Designing a nanobody against the HypC/HupF chaperone

The target was HypC/HupF, a small bacterial chaperone involved in hydrogenase assembly. The site was a patch of strands and loops mixing hydrophobic and polar side chains. Every structure and every effect on binding described here was computed, not measured.

Target sequence: MCLAIPGKIKRIFDDNTAEIQIGGIIKKANLDLIPKIKVGDYVLLHAGFAIEVIDQKEALKIFRAWEGKID

Starting nanobody (VHH): QVQLQESGGGLVQAGGSLRLSCAASGSISSSDAMGWYRQAPGKQRELVAAILPGGLAVYANSVKGRFTISRDNAANTVYLQMNSLKPEDTAVYYCNVIKLLSDDRFESYWGQGTQVTVSS

Predicted starting complex, target first:
Amino acid sequence: MCLAIPGKIKRIFDDNTAEIQIGGIIKKANLDLIPKIKVGDYVLLHAGFAIEVIDQKEALKIFRAWEGKID
Amino acid sequence: QVQLQESGGGLVQAGGSLRLSCAASGSISSSDAMGWYRQAPGKQRELVAAILPGGLAVYANSVKGRFTISRDNAANTVYLQMNSLKPEDTAVYYCNVIKLLSDDRFESYWGQGTQVTVSS
Repeated sequence: MCLAIPGKIKRIFDDNTAEIQIGGIIKKANLDLIPKIKVGDYVLLHAGFAIEVIDQKEALKIFRAWEGKID
Repeated sequence: QVQLQESGGGLVQAGGSLRLSCAASGSISSSDAMGWYRQAPGKQRELVAAILPGGLAVYANSVKGRFTISRDNAANTVYLQMNSLKPEDTAVYYCNVIKLLSDDRFESYWGQGTQVTVSS
């Protein structure tokens, strides 16, 4: 399983891409693989693509595990 | 540019299987996502399955456990193995490639579609 990182949708653009907040940084991601998504949703990211909508509780759990791998 | 050609569609009895293929021509890399969408009459096009860089596969909930996506990078071809087919799987299936460009931009390419019909 490749690593996936959680992020929060901050802004959605007309080309179905979004700004995703990951801790203190913003990254752009493609939303084409997820039906119906809105600002404020939490998603898992892989290779620049959002792959799954998750709830905030699950995102926090994954993010804390991910934080142990950031230097 | 990328050109996509689907094949493998047809008529099949419920419970049967089909394998779709999509051959891509042009500039395709392991950094691109490839996948399948489908559109039934009167419905919106929906994701069926996609395979992402690194080989991660994602599936619509309605096909998990029945469909398998795979990719042959040497042949620039993506496959969709469809098992345990149901009448509700009847749709035109479209191949899709999403290219990630070097500046966080994306380009999307579509095939013309192949009809899959599942009879009860």

Residues are numbered sequentially along each chain, not by an antibody scheme. At the start, the binder's CDR2 lay against target Leu33, His46, Ala47, Phe49 and Ile51, while CDR3 met Thr17, Ala29, Asn30, Asp32 and Phe49. CDR1 also touched Phe49. From the binder's framework, Leu47 met target Leu33 and Tyr37 hydrogen-bonded to the backbone of target Asp32. Each step edited the incumbent, the best binder so far.

Step 1 combined Pro53Met, Leu56Met and Ile98Asn. Pro53 had touched target Ala47 and hydrogen-bonded through its backbone to His46. Leu56 had rested on that histidine, and Ile98 on target Asp32 and Phe49. The edits yielded a binder predicted to grip less firmly than the incumbent. It could not be placed reliably, though a polar asparagine may have suited the Phe49 ring poorly.

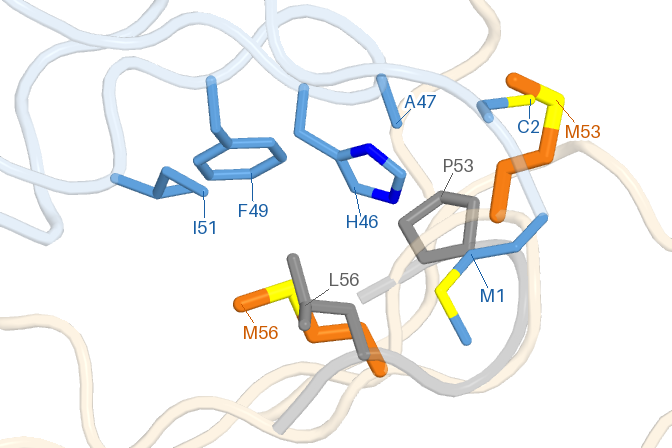
Pro53Met and Leu56Met near target His46 and Ala47, with old side chains gray, new ones orange and target residues blue. Here and below, any dashes link polar atoms that lie close in one sampled model; some don't hold up in repeat predictions, and the text doesn't count them.

Step 2 tried Val58Leu, Ile98Thr and Phe106Gln. Val58 had touched target Ile51, Ile98 had met target Asp32 and Phe49, and Phe106 had spanned target Thr17, Ala29, Asn30 and Phe49. The calculation suggested poorer binding, so the starting design stayed. The new contacts were uncertain, but making two hydrophobic CDR3 residues polar plausibly cost packing.

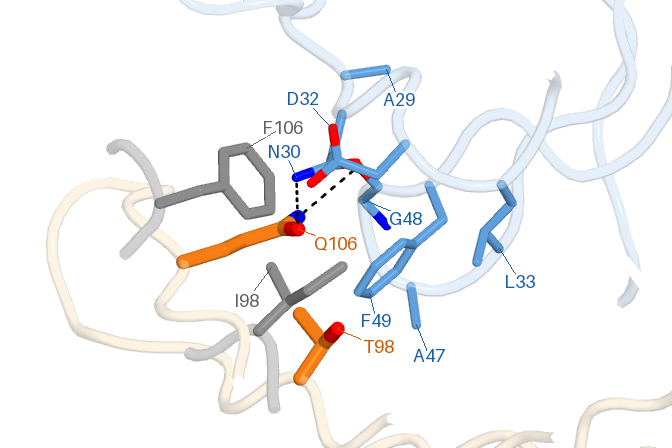
Phe106Gln and Ile98Thr near target Asn30, Asp32 and Phe49.

Step 3 introduced Ser31Gln, Pro53Tyr and Leu56Ile. Ser31 had lacked a steady partner, Pro53 had met target His46 and Ala47, and Leu56 had leaned on the histidine. The change was predicted to help binding, and all three edits entered the incumbent. Gln31 grazed target Phe49, Tyr53 kept the backbone hydrogen bond to target His46 but lost Ala47, and Ile56 still met the histidine. These small differences did not explain the gain.

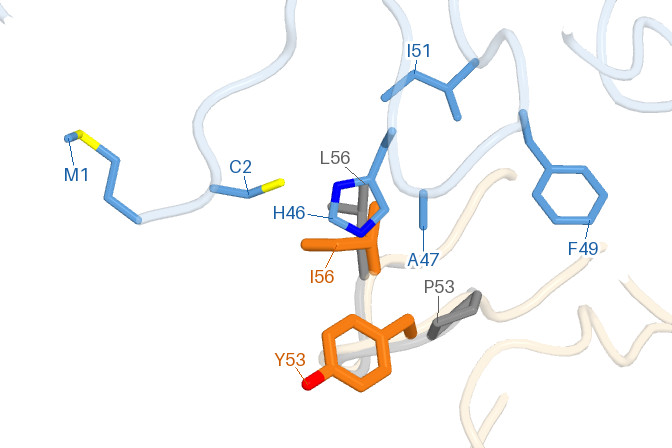
Pro53Tyr and Leu56Ile near target His46 and Ala47.

Step 4 made Gln31Leu, Val58Met and Phe106Leu. Gln31 had brushed target Phe49, Val58 had met target Ile51, and Phe106 had covered the patch around target Ala29 and Phe49. The edits likely made a far looser binder, with no dependable placement, and were dropped. All the replacements were hydrophobic, which suggested that shape mattered too: leucine, for instance, lacks the broad face of phenylalanine.

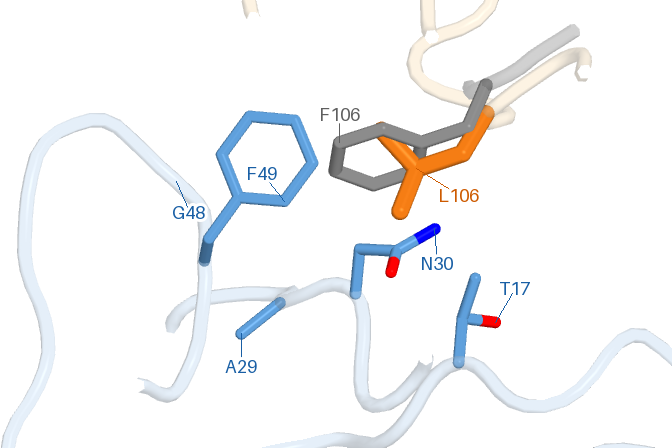
Phe106Leu, laid onto the earlier design's pose, near target Thr17, Ala29, Asn30 and Phe49.

Step 5 paired Leu52Phe with Gly54Ser in CDR2. Leu52 had sat among target Leu33, His46 and Phe49, while Gly54 had made no lasting contact. This form was predicted to grip more tightly and became the incumbent. Phe52 kept the leucine's partners and added target Ala47 and Ile51. Ser54 hydrogen-bonded to target His46, while Tyr53 lost its backbone bond to that residue, and binder Val58 gained target Leu33. The larger ring probably covered the hydrophobic surface more fully, with serine supplying a polar partner for the histidine, but neither edit could be credited alone.

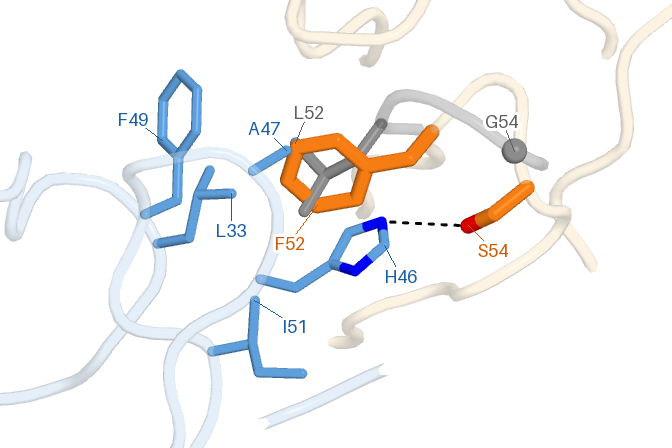
Leu52Phe and Gly54Ser near target Leu33, His46, Phe49 and Ile51.

Step 6 tested Ala50Lys, Phe52Met and Ser54Asn. Ala50 had touched target Leu33, Phe52 had covered the hydrophobic cluster around it, and Ser54 had bonded to target His46. On the prediction, I'd call this set a heavy loser for binding, and it was discarded. No trustworthy arrangement emerged. A long, charged lysine beside Leu33 and the loss of the ring were both plausible causes.

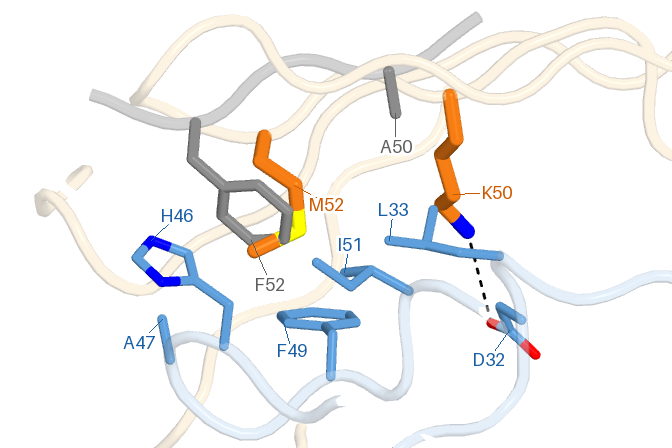
Phe52Met and Ala50Lys near target Asp32, Leu33 and Phe49.

Step 7 joined Ala33Ser to Val58Ile. Binder Ala33 had rested on target Phe49, and Val58 on target Leu33 and Ile51. The pair yielded a binder expected to grip far less firmly, and the incumbent stood. Its contacts were unresolved. Since the edits added only a hydroxyl and a methyl group, at least one position seemed to tolerate little extra polarity or bulk.

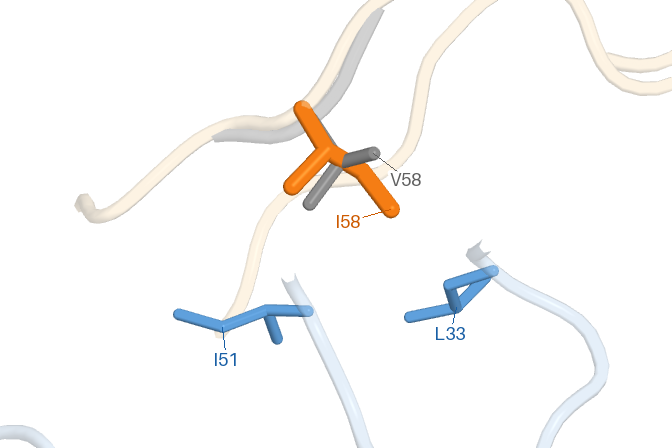
Val58Ile, laid onto the earlier design's pose, near target Leu33 and Ile51.

Step 8 made Asp104His in CDR3, where the aspartate had only skimmed target Lys28. The calculation suggested roughly unchanged binding, and Asp104 stayed. Histidine skimmed the lysine too, so the negative charge was probably contributing little.

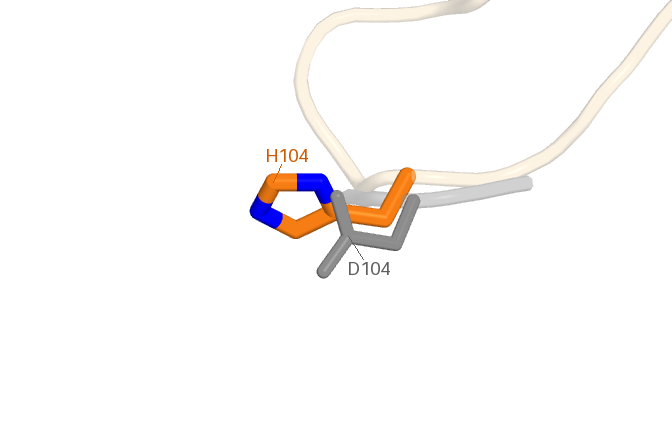
Asp104His, with no target residue close enough to be drawn.

Step 9 applied Phe52Arg to the ring that had contacted target Leu33, His46, Ala47, Phe49 and Ile51. The change was predicted to hurt binding badly and was rejected. Although no reliable pose remained, this lone edit tied the loss to position 52. Arginine's charged end is costly to remove from water, and this largely nonpolar patch presumably offered no compensation.

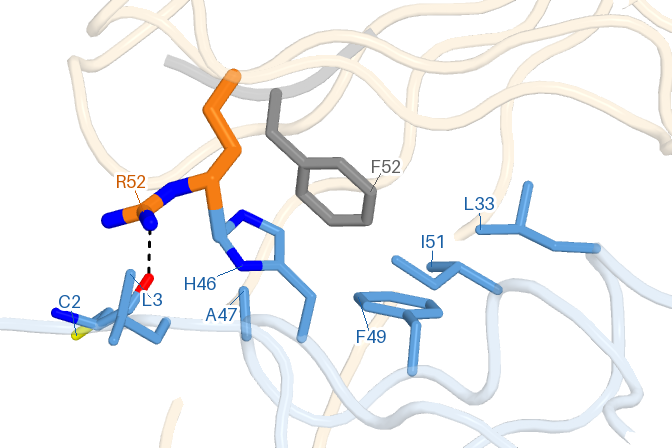
Phe52Arg near target Leu33, His46, Phe49 and Ile51.

Step 10 tried Ser54Asp, replacing the serine that had hydrogen-bonded to target His46. The edit likely made the binder neither tighter nor looser, so Ser54 remained. Aspartate also bonded to the histidine, suggesting that either short, oxygen-bearing side chain could serve.

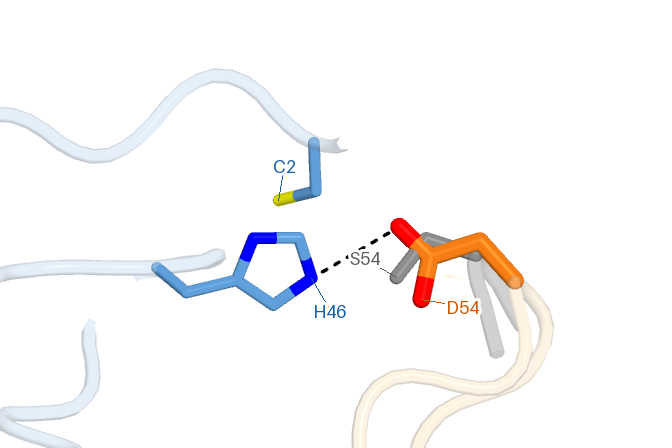
Ser54Asp near target Cys2 and His46.

Step 11 combined Phe52Arg, Ser54Arg and Ile56Ala. Phe52 had occupied the hydrophobic cluster, Ser54 had bonded to target His46, and Ile56 had by now met both target Leu3 and His46. This form was modelled as gripping far less tightly and was set aside. Its placement was unclear. Phe52Arg alone had already caused a large loss, so little could be learned about its companions.

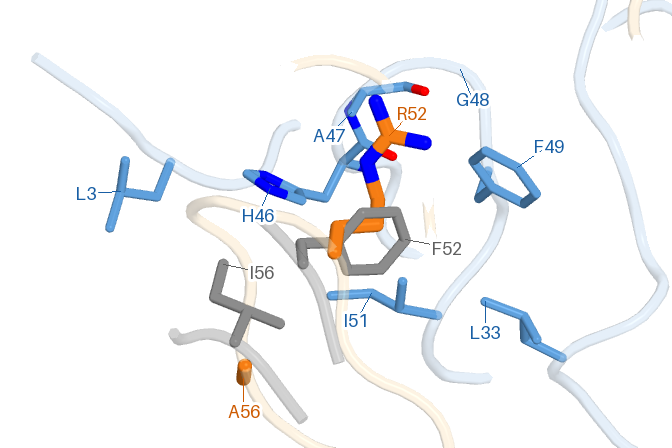
Phe52Arg and Ile56Ala, laid onto the earlier design's pose, near target Leu3, His46 and Phe49.

Step 12 introduced Ser30Arg, Phe52Asn and Ser54Asp. Ser30 had grazed target Ala47, Phe52 had covered the cluster, and Ser54 had engaged target His46. I'd call these edits a big predicted loser, and none was kept. There was no convincing pose. With Ser54Asp neutral by itself, the small, polar Asn52 was the likeliest culprit, although Arg30 could not be cleared.

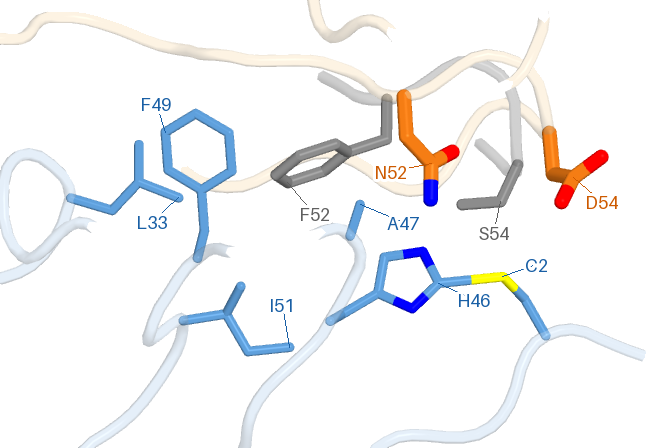
Phe52Asn and Ser54Asp near target Leu33, His46 and Phe49.

Step 13 tested Ile56Phe, Val58Ile and Ile98Val. Ile56 had touched target Leu3 and His46, Val58 target Leu33 and Ile51, and Ile98 target Asp32 and Phe49. The edits yielded a binder computed to grip far less firmly, leaving the incumbent in place. New contacts could not be assigned. Every side chain stayed hydrophobic but changed size, which pointed to a poorer fit.

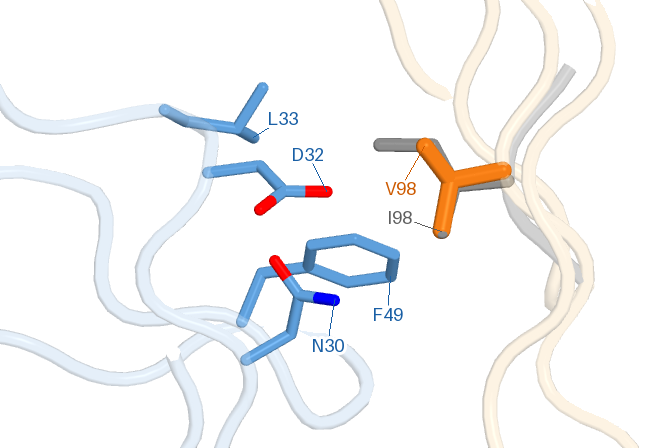
Ile98Val near target Asp32 and Phe49.

Step 14 paired Gln31Trp with Ile56Ser. Gln31 had lightly touched target Ala47 and Phe49, and Ile56 had lain against target Leu3 and His46. The calculation suggested much poorer binding, and both edits were dropped. The geometry was uncertain: tryptophan may have crowded the interface, or serine may have given up useful packing.

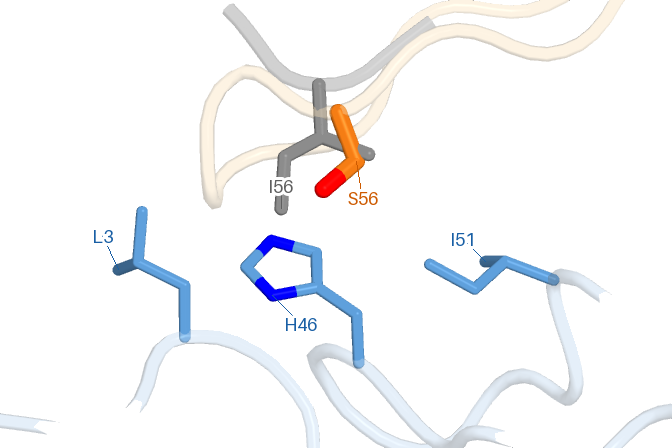
Ile56Ser, laid onto the earlier design's pose, near target Leu3 and His46.

Step 15 made Ala50Gly, Val58Ile and Phe106Tyr. Ala50 had met target Leu33, Val58 target Leu33 and Ile51, and Phe106 target Thr17, Ala29, Asn30 and Phe49. The change was predicted to hurt binding severely and was not adopted. No pose was dependable. Val58Ile had now appeared in three large losses, but never alone, so the missing methyl at 50 or the added hydroxyl at 106 could also have been responsible.

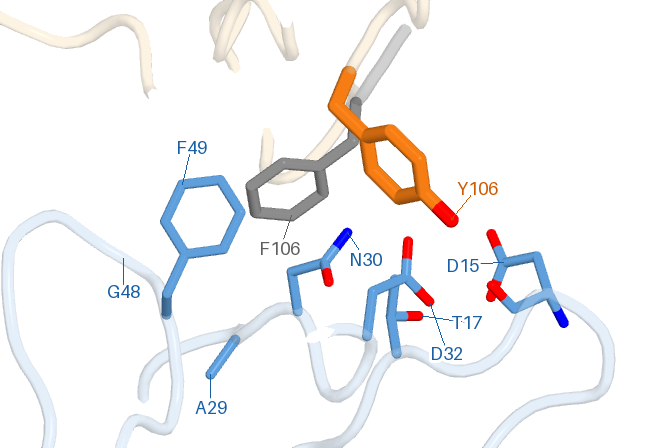
Phe106Tyr, laid onto the earlier design's pose, near target Thr17, Ala29, Asn30 and Phe49.

Step 16 tried Leu100Gln in CDR3, where leucine had only brushed target Ala47. The edit was predicted to make a tighter binder and joined the incumbent. Gln100 hydrogen-bonded to the backbone of target Gly48. Elsewhere, binder Asp104 settled against target Lys28, and Phe52 lost target Ala47. The gain probably came from exchanging an underused hydrophobic group for an amide able to pair with the loop's backbone.

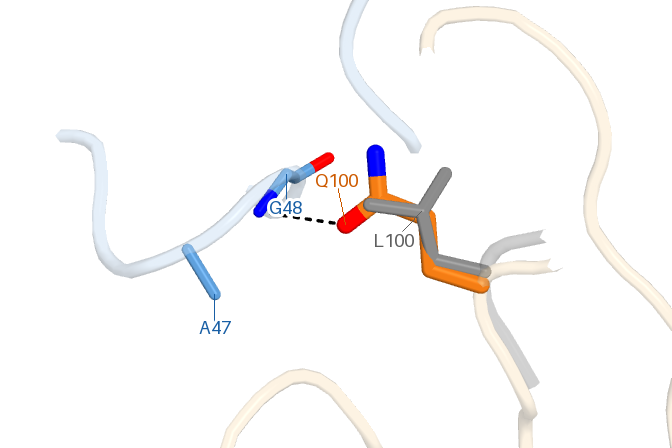
Leu100Gln near target Ala47 and Gly48.

Step 17 tested Tyr53Leu, at a tyrosine that no longer had a steady target partner. This form was expected to grip about as tightly, and Tyr53 stayed. Leucine found no partner either, consistent with a side chain lying outside the interface.

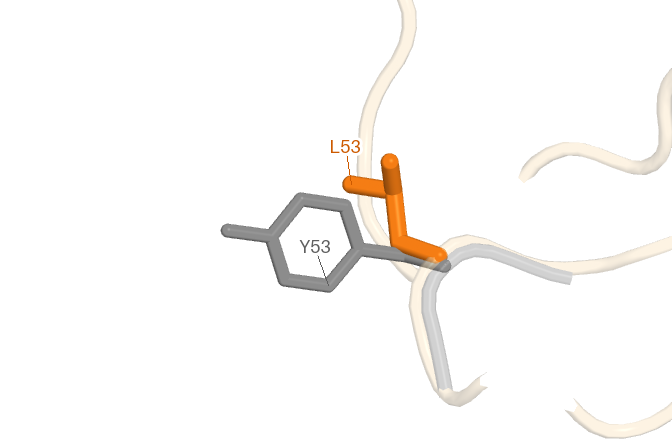
Tyr53Leu, with no target residue near enough to be drawn.

Step 18 combined Phe52Met, Val58Ser and Ile98Thr. Phe52 had contacted target Leu33, His46, Phe49 and Ile51, Val58 target Leu33 and Ile51, and Ile98 target Asp32 and Phe49. I'd call the set a heavy loser for predicted binding, and the incumbent held. The variant could not be positioned with confidence, plausibly because it had shed hydrophobic surface at all three positions.

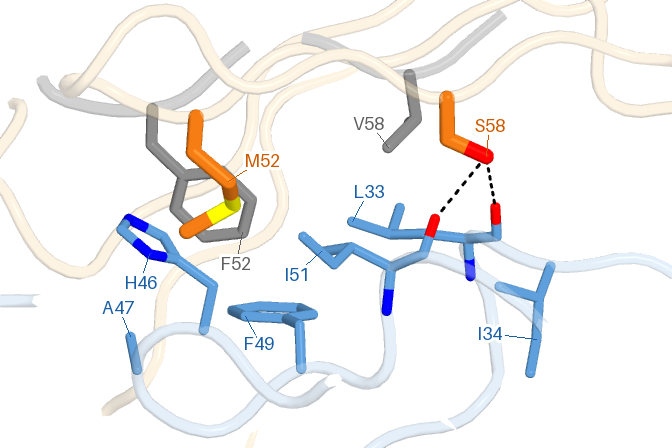
Phe52Met and Val58Ser near target Leu33, Phe49 and Ile51.

The best design overall came from step 16 and carried Ser31Gln, Leu52Phe, Pro53Tyr, Gly54Ser, Leu56Ile and Leu100Gln. It was predicted to bind far better than the start, with moderate confidence in its modelled interface.

Final design: QVQLQESGGGLVQAGGSLRLSCAASGSISSQDAMGWYRQAPGKQRELVAAIFYSGIAVYANSVKGRFTISRDNAANTVYLQMNSLKPEDTAVYYCNVIKQLSDDRFESYWGQGTQVTVSS

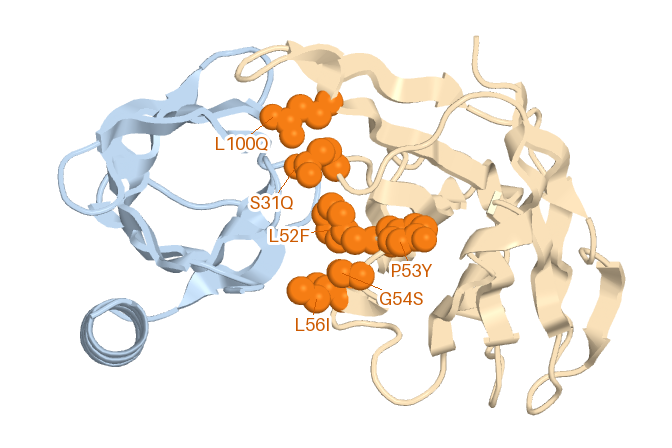
The whole final complex, with the target pale blue, the binder pale orange and side chains that differ from the start as orange spheres.

The predictions favored a close hydrophobic fit around target Leu33, Phe49 and Ile51. The clearest case was binder position 52, where phenylalanine far outperformed arginine. Around it, the favored binder kept small Ala33 and Ala50, branched Leu47, Ile56, Val58 and Ile98, and aromatic Phe106, although Leu47 was never edited and the others changed only in groups. Polar residues suited places with a hydrogen-bond partner: serine or aspartate at 54 for target His46, and glutamine at 100 for the backbone of target Gly48. Binder positions 53 and 104 tolerated the single replacements tried. The things to avoid, by these predictions, were a charged or polar residue at 52 and combinations that resized the packing residues or made them polar, even when each swap looked conservative.